# Side-chain requirements of a minibinder for an archaeal metallo-beta-lactamase domain

The target is a metallo-beta-lactamase domain-containing protein from Candidatus Woesearchaeota.

Target sequence: MKMAAEQISENVWKVNADSNIFIIRLKNLVIIDAGNAAYKDQIIKDINSIIDPSEVEAVIFTHLHYDHIGCFDLFSNARFYASKQEIKNLRDNALGTVLEPALAARISKMKLDDITGLGISEFEVINSPGHTAGSICIRYGNILFTGDTKFQNGYGRTDLPTSVPEKMDETLEMIEGIEYDILCPGHDY

Its site combines two stretches, D92 to P101 and R157 to E166, with Y66 nearby. Both are part loop and part helix, and they mix leucines and prolines with polar and acidic residues. The binder has 63 residues and meets the site with two helices.

Starting design: MSERRRRKFLTLLQMMFERFIKSIEKSGGNSEEARKIVKEYREMFEEQVRIFLEEERKERENQ

The predicted pose of the binder on its target:
């Protein structure tokens, strides 16, 4: 059995199954990314061991690739957030944004709110263009959630349809200047 | 910029072709399922070509 659930801090958990899903308990439950649907059964088990998914009020997508949004429908009562740029990219070319045909069609029909309307003062949303044009990082106290921009031992690829490789060096330099103790990337590479 | 956009388009096509092949392999020779997969991917490829050509046309108009 793959190791899947891990407590990162008093109120933050990680569920790992190909990609990482982060669960943050504030006054309300917030999720960062929604995993890869290929691992949905394991993701369901691991999430339910920590929380009731129906109680999640917000899901934040670091970017809209299929392996980070795949289990979005577990969170039946949540509002879904992405950067304005990711939402624009989805509108312009859903397949190029999601990289999975069936999921692209489903996501195109869902309501996605601009992350600037999130209203969670504990979170700092940081634009991190590179891997995708609309990629974001989230800082929460001493924790930095980096999606696929920065990994423990590397960086996200920048050769995909919505990538902006010309921005990645600047983005990585900016991240290097951010103070944090715990890195929470989109994959355990 | 035009070259970079073409490379990204080819990368997307390559990724979708790989998904198409895997989907056909998973159908296990079921002809109804295979025909459904072919139809879905053909429509998807046609749409991506239309988007690419429209973006290329707009780029030429803005130069």
């Amino acid at each position: 059995m793959k190791m899947a659930a891990e407590q990162i801090s008093e109120n933050v958990w990680k569920v790992n199954a190909d990609s990482n899903i982060f669960i943050i308990r504030l006054k309300n439950l917030v999720i960062i990314d929604a995993g890869n649907a290929a691992y949905k059964d394991q993701i369901i088990k691991d999430i339910n061991s920590i929380i009731d998914p129906s109680e999640v009020e917000a899901v934040i997508f670091t970017h809209l690739h299929y392996d980070h949004i795949g289990c979005f429908d577990l969170f039946s009562n949540a509002r879904f957030y992405a950067s304005k740029q990711e939402i624009k990219n989805l509108r312009d070319n859903a397949l190029g944004t999601v990289l999975e045909p069936a999921l692209a069609a489903r996501i195109s029909k869902m309501k996605l709110d601009d992350i600037t309307g999130l209203g969670i003062s504990e979170f700092e949303v940081i634009n991190s263009p590179g891997h995708t044009a609309g990629s974001i990082c989230i800082r929460y106290g001493n924790i930095l959630f980096t999606g696929d921009t920065k990994f423990q031992n590397g960086y996200g690829r920048t050769d995909l349809p919505t990538s902006v490789p010309e921005k990645m060096d600047e983005t990585l330099e900016m991240i290097e200047g951010i103070e944090y103790d715990i890195l929470c990337p989109g994959h355990d590479y | 910029m035009s070259e970079r956009r073409r490379r990204k388009f080819l990368t997307l096509l390559q990724m979708m072709f790989e998904r198409f092949i895997k989907s056909i392999e998973k159908s296990g020779g079921n002809s109804e399922e295979a025909r459904k997969i072919v139809k879905e991917y053909r429509e998807m490829f046609e749409e991506q070509v239309r988007i690419f050509l429209e973006e290329e046309r707009k780029e030429r108009e803005n130069q």

All structures here are computed, and each verdict on binding comes from calculation rather than measurement. Every trial mutates the working design, the best so far. Mutated positions always belong to the binder, and their partners to the target.

## The face toward L95 and P161

Trial 1 makes R4K/L12I/M44L/Q48N. On helix 1, R4 rests on P165 and forms a salt bridge with E166, while L12 contacts L95, G96 and P161. On helix 2, M44 and Q48 touch L95, and Q48 hydrogen-bonds to N93. Predicted binding moves sharply downward, and the variant cannot be placed reliably. The mutations are conservative but alter reach or branching, and none can be singled out.

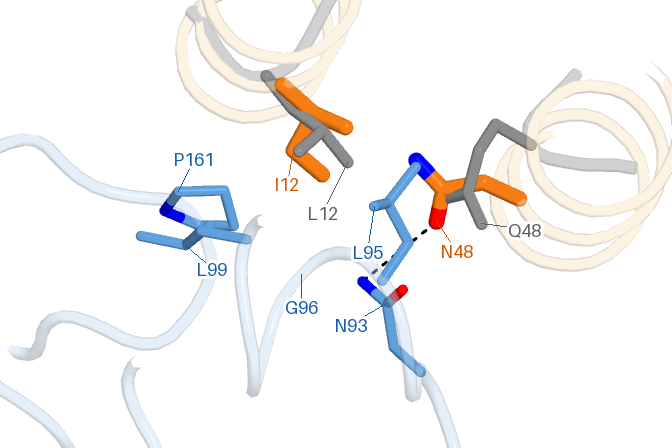
L12I and Q48N near target N93, L95 and P161, with old side chains gray, new ones orange and target residues blue. Dashes in these pictures mark polar contacts in a single prediction; only those that persist from model to model count as bonds in the text.

Trial 2 makes K8R on helix 1, where the lysine lies against L160, P161 and S163 and hydrogen-bonds to the S163 backbone. Predicted affinity is greatly reduced, with no dependable pose. Since the charge is preserved, the bulkier guanidinium group may fit this loop poorly.

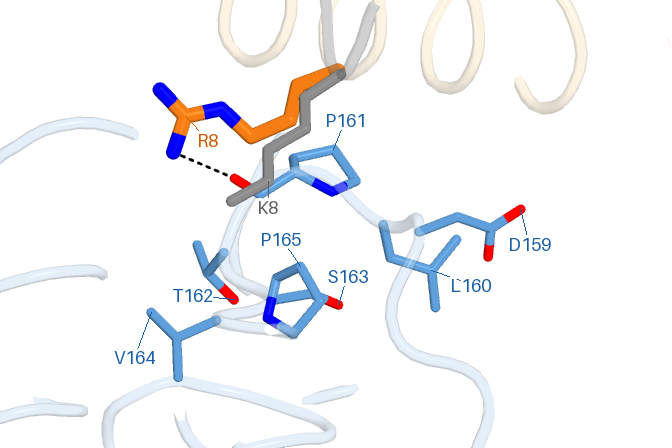
K8R beside target L160, P161 and S163.

Trial 3 tests L12A, trimming the leucine that spans L95, G96 and P161. This badly hurts computed binding and leaves the placement uncertain. A methyl group is probably too small to bridge the two stretches of the site.

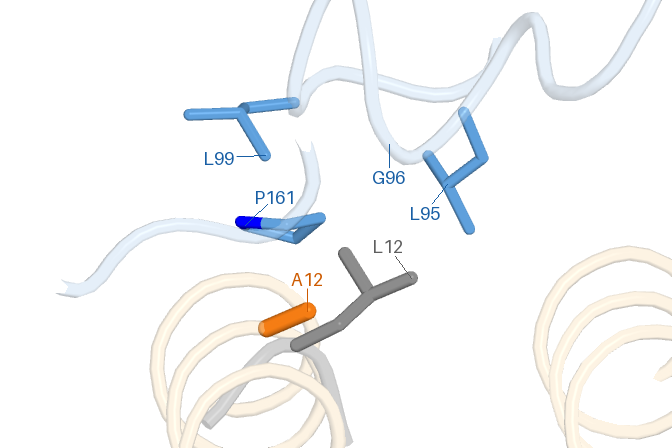
L12A with target L95, G96, L99 and P161.

Trial 4, K8E, reverses the charge of the lysine beside L160, P161 and S163. The complex is predicted to form far less readily, and its geometry is unresolved. A carboxylate cannot donate a hydrogen bond to backbone carbonyls, and nearby D159 may repel it.

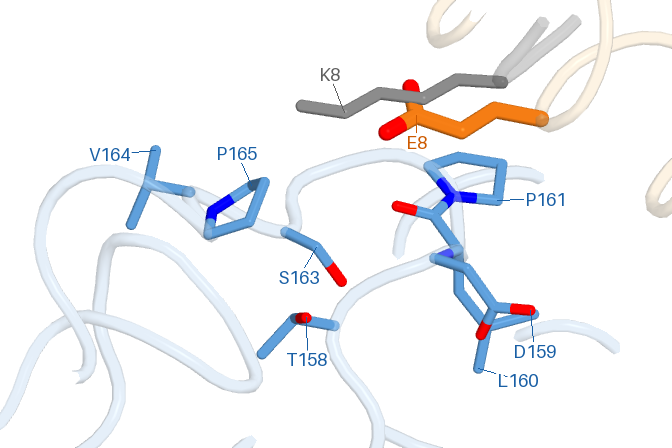
K8E near target D159, L160, P161 and S163.

## The L99 to P101 segment and neighboring contacts

Trial 5 makes R19D on helix 1, replacing an arginine that hydrogen-bonds to the L99 backbone and leans on E100. Per the model, binding declines. D19 loses that bond and brings negative charge close to E100, a likely source of repulsion. Binder M16 also loses L99 and P101, although M44 gains P101.

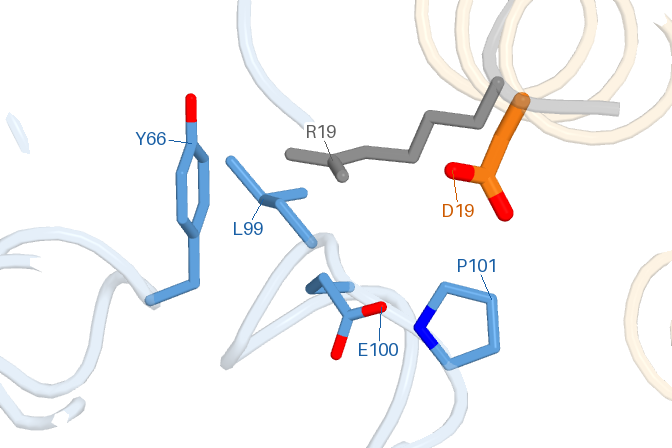
R19D with target Y66, L99, E100 and P101.

Trial 6 combines L12Y/M16K/Q48N/I51V. L12 spans L95, G96 and P161, and M16 covers L95, L99 and P101. Q48 meets N93 and L95, while I51, also on helix 2, touches N93. Predicted affinity is much reduced, and no trustworthy arrangement emerges. Crowding at 12, charge at 16 or shortened reach on helix 2 could each contribute.

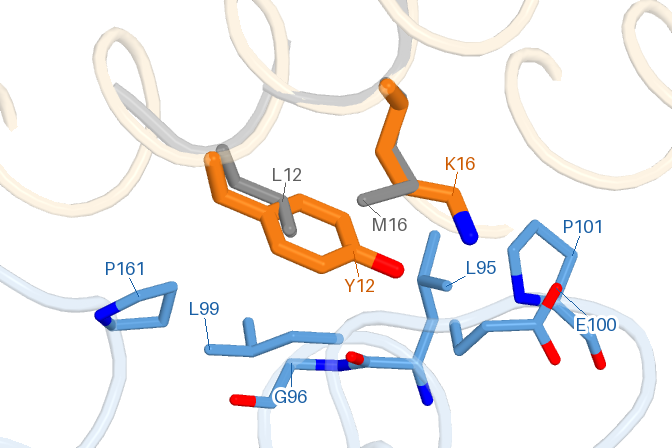
L12Y and M16K, laid onto the earlier design's pose, near target L95, L99, P101 and P161.

Trial 7 makes K8G/L12Y/M16F/R19Y, changing the helix 1 row that runs from K8, at L160 and S163, through the nonpolar contacts of L12 and M16, to R19, at L99 and E100. The set severely hurts modelled binding and yields no credible pose. Glycine may loosen the helix and the rings may crowd the interface, but these effects are inseparable.

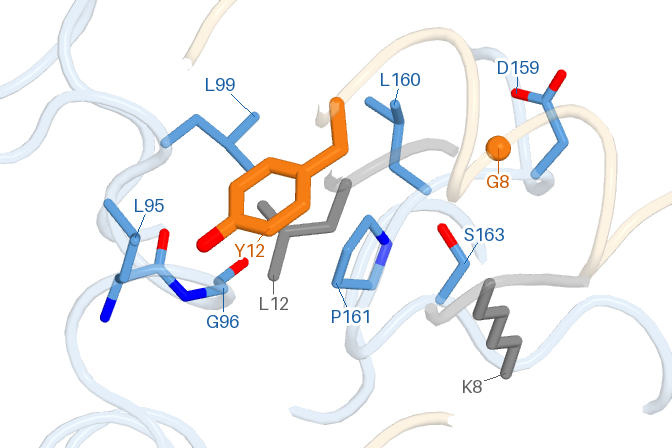
L12Y and K8G near target L95, L160, P161 and S163.

Trial 8 makes R4K/K8Q/M16K/Y41D. R4 pairs with E166, K8 bonds to the S163 backbone, and both M16 and Y41, on helix 2, contact P101. The complex is expected to form much less readily, with no settled orientation. Two new charges facing a nonpolar patch are a plausible cause, though no mutation is isolated.

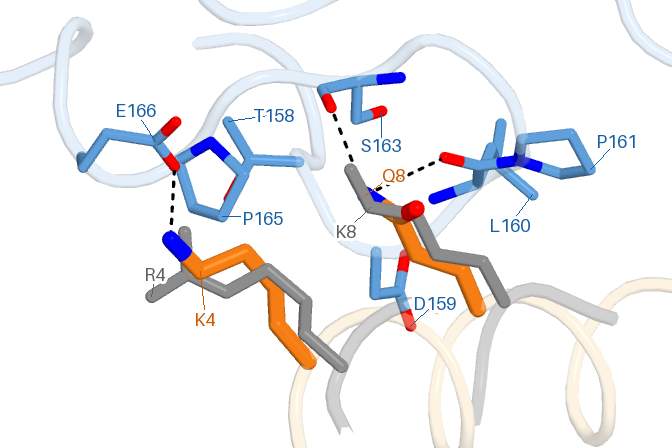
K8Q and R4K near target L160, S163, P165 and E166.

## The helix 2 surface and the L160 to E166 segment

Trial 9 makes E43G at a helix 2 glutamate with no persistent target contact. Predicted binding stays about level. G43 is likewise out of contact, which probably explains the tolerance, although neighboring M44 picks up P101. The mutation is not kept.

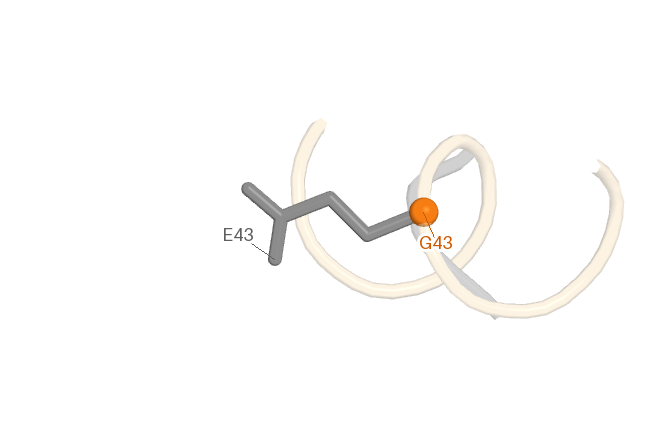
E43G, with no target residue close enough to draw.

Trial 10, L12K, replaces the leucine lying among L95, G96 and P161. Computed affinity is steeply reduced, and the pose is indeterminate. Lysine has ample length, but would presumably bury a charge among nonpolar groups.

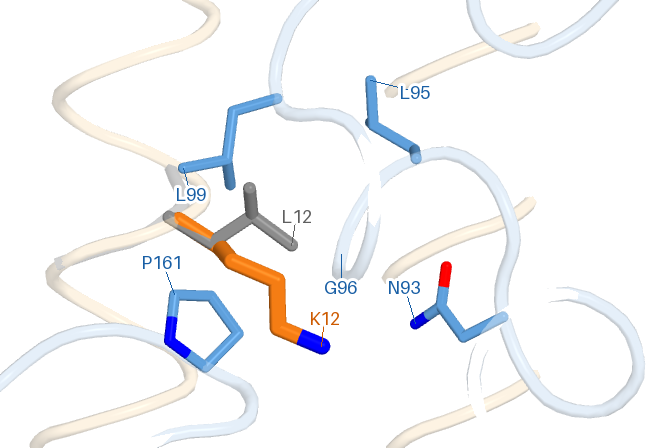
L12K, laid onto the earlier design's pose, near target L95, G96 and P161.

Trial 11 tests K8Q alone, again replacing the lysine that contacts L160, P161 and S163. It helps predicted binding and enters the working design. Q8 still lies against L160 and P161, and now hydrogen-bonds to the backbones of both L160 and S163. A compact, neutral amide seems to suit this loop, offering donors that glutamate lacks without the bulk of arginine. The loss in trial 8 therefore probably arose from the accompanying mutations.

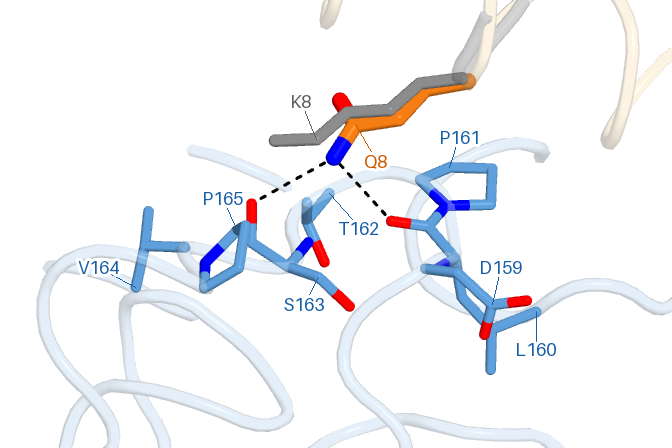
K8Q beside target L160, P161 and S163.

Trial 12 makes R4Q, replacing the arginine that touches P165 and pairs with E166. In the model, the complex forms about as readily. Q4 retains P165 and exchanges the salt bridge for a hydrogen bond to E166, suggesting that positive charge is dispensable here. The working design keeps R4.

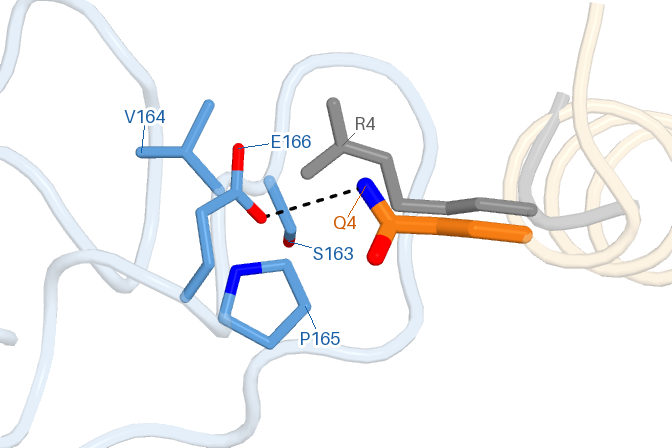
R4Q beside target P165 and E166.

## Around L95 and across both helices

Trial 13 makes M16F, where the methionine covers L95, L99 and P101. Predicted binding moves downward. F16 keeps L95 and P101 but loses L99. Binder R19 also loses its bond to the L99 backbone, and M44 its contact with L95. The rigid ring appears to disturb a fit that flexible methionine allows.

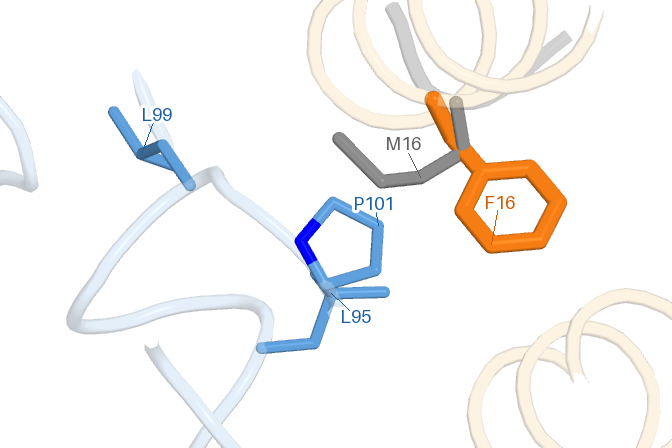
M16F with target L95, L99 and P101.

Trial 14, E43K, reverses the charge of the glutamate that stands clear of the target. Predicted affinity is essentially unchanged, and E43 stays. K43 finds no steady partner either, consistent with a position outside the interface.

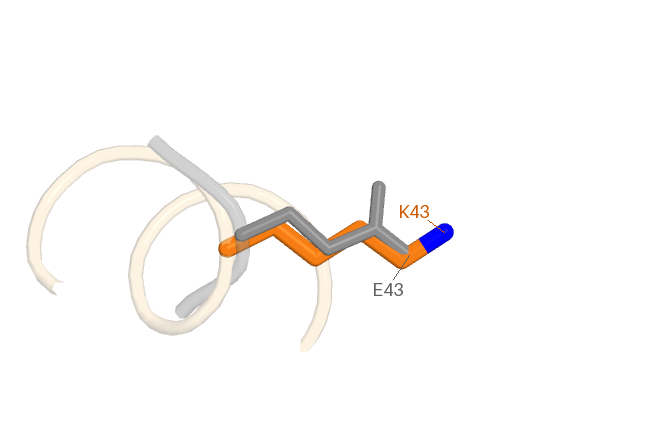
E43K, with no target residue near enough to show.

Trial 15 makes R4M/L12F/Q48M/I51E. R4 meets P165 and E166, L12 now touches G96 and P161, Q48 bonds to N93 beside L95, and I51 rests on N93. Together the mutations greatly hurt computed binding, leaving no reliable placement. Lost polar contacts, a ring at 12 and a charge at 51 are all possible causes.

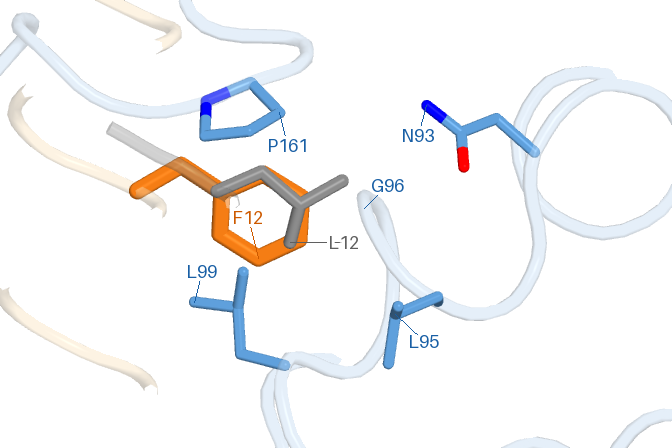
L12F near target L95, G96 and P161.

Trial 16 makes Q48R, replacing the glutamine that hydrogen-bonds to N93 and lies against L95. The complex is predicted to form far less readily, and the pose is in doubt. The longer, charged arginine may be unable to meet N93 while fitting beside L95.

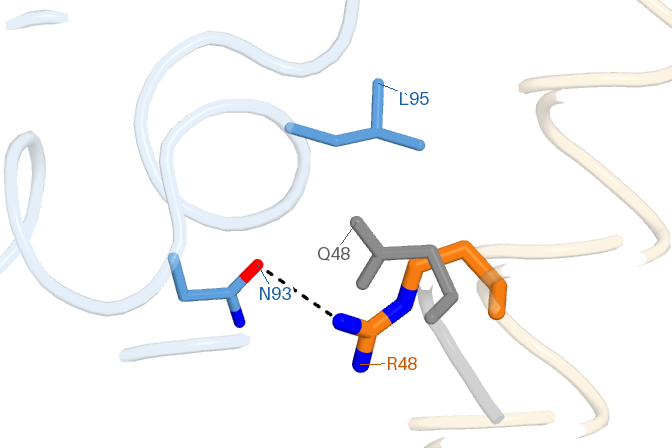
Q48R with target N93 and L95.

Trial 17 makes R4E/Q8G/L12I/M16L. R4 pairs with E166, Q8 bonds to the L160 and S163 backbones, L12 touches G96 and P161, and M16 spans L95, L99 and P101. Modelled binding falls steeply. E4 keeps only P165, and G8 merely grazes D159, L160 and P161. I12 contacts L95 and P161, and L16 only L95. Binder M15 gains L95, but M44 loses it and Y41 loses P101. The lost polar bonds and thinner coverage of P101 probably share responsibility.

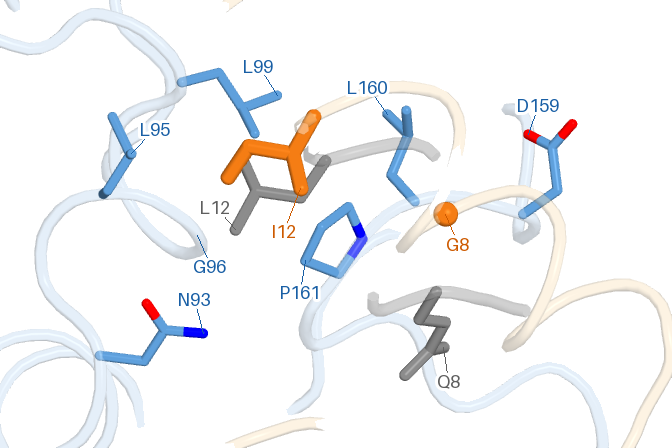
Q8G and L12I near target L95, D159, L160 and P161.

Trial 18 makes R4Q/R19W/R42S/V49L. R4 contacts P165 and E166. R19 bonds to the L99 backbone and lies along E100, with which it now forms a salt bridge. R42 and V49, on helix 2, have no lasting target contact. Predicted affinity is improved, and all four mutations are retained. W19 keeps the backbone bond and spreads over Y66, E100 and P101, while Q4 touches only P165 and binder M16 loses L99. S42 and L49 remain out of contact. Tryptophan, a broad ring system that can also donate a hydrogen bond, is the likeliest contributor, especially as R4Q alone was neutral, but no variant isolates it.

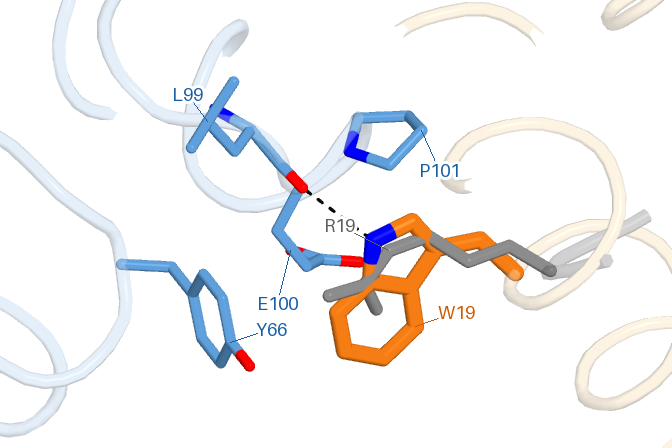
R19W with target Y66, L99, E100 and P101.

## What the target asks of a binder

The best design carries R4Q/K8Q/R19W/R42S/V49L. It is predicted to bind far better than the start, with a confidently modelled interface.

Final design: MSEQRRRQFLTLLQMMFEWFIKSIEKSGGNSEEARKIVKEYSEMFEEQLRIFLEEERKERENQ

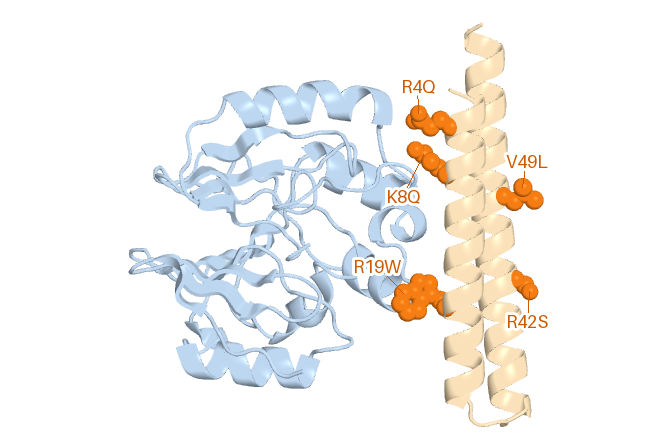
The final complex, with the target pale blue, the binder pale orange and side chains that differ from the start as orange spheres.

The predictions favor a nonpolar center flanked by hydrogen bonds. Position 8 prefers glutamine, which engages the L160 and S163 backbones. Position 12 favors leucine against P161, and position 16 flexible methionine against L95. At 19, the favored design has tryptophan, which bonds to the L99 backbone and reaches Y66, though its individual share is unproven. On helix 2, glutamine at 48 links N93 and L95. Binder M15 on L99, Y41 and M44 on P101, and I51 on N93 complete the surface, but none was mutated alone. Position 4 accepts arginine or glutamine, and position 43 tolerates glycine or lysine.

The predictions disfavor arginine or glutamate at 8, alanine or lysine at 12, phenylalanine at 16, aspartate at 19 and arginine at 48. Every combination that replaced L12 also fared poorly, so that leucine is best preserved.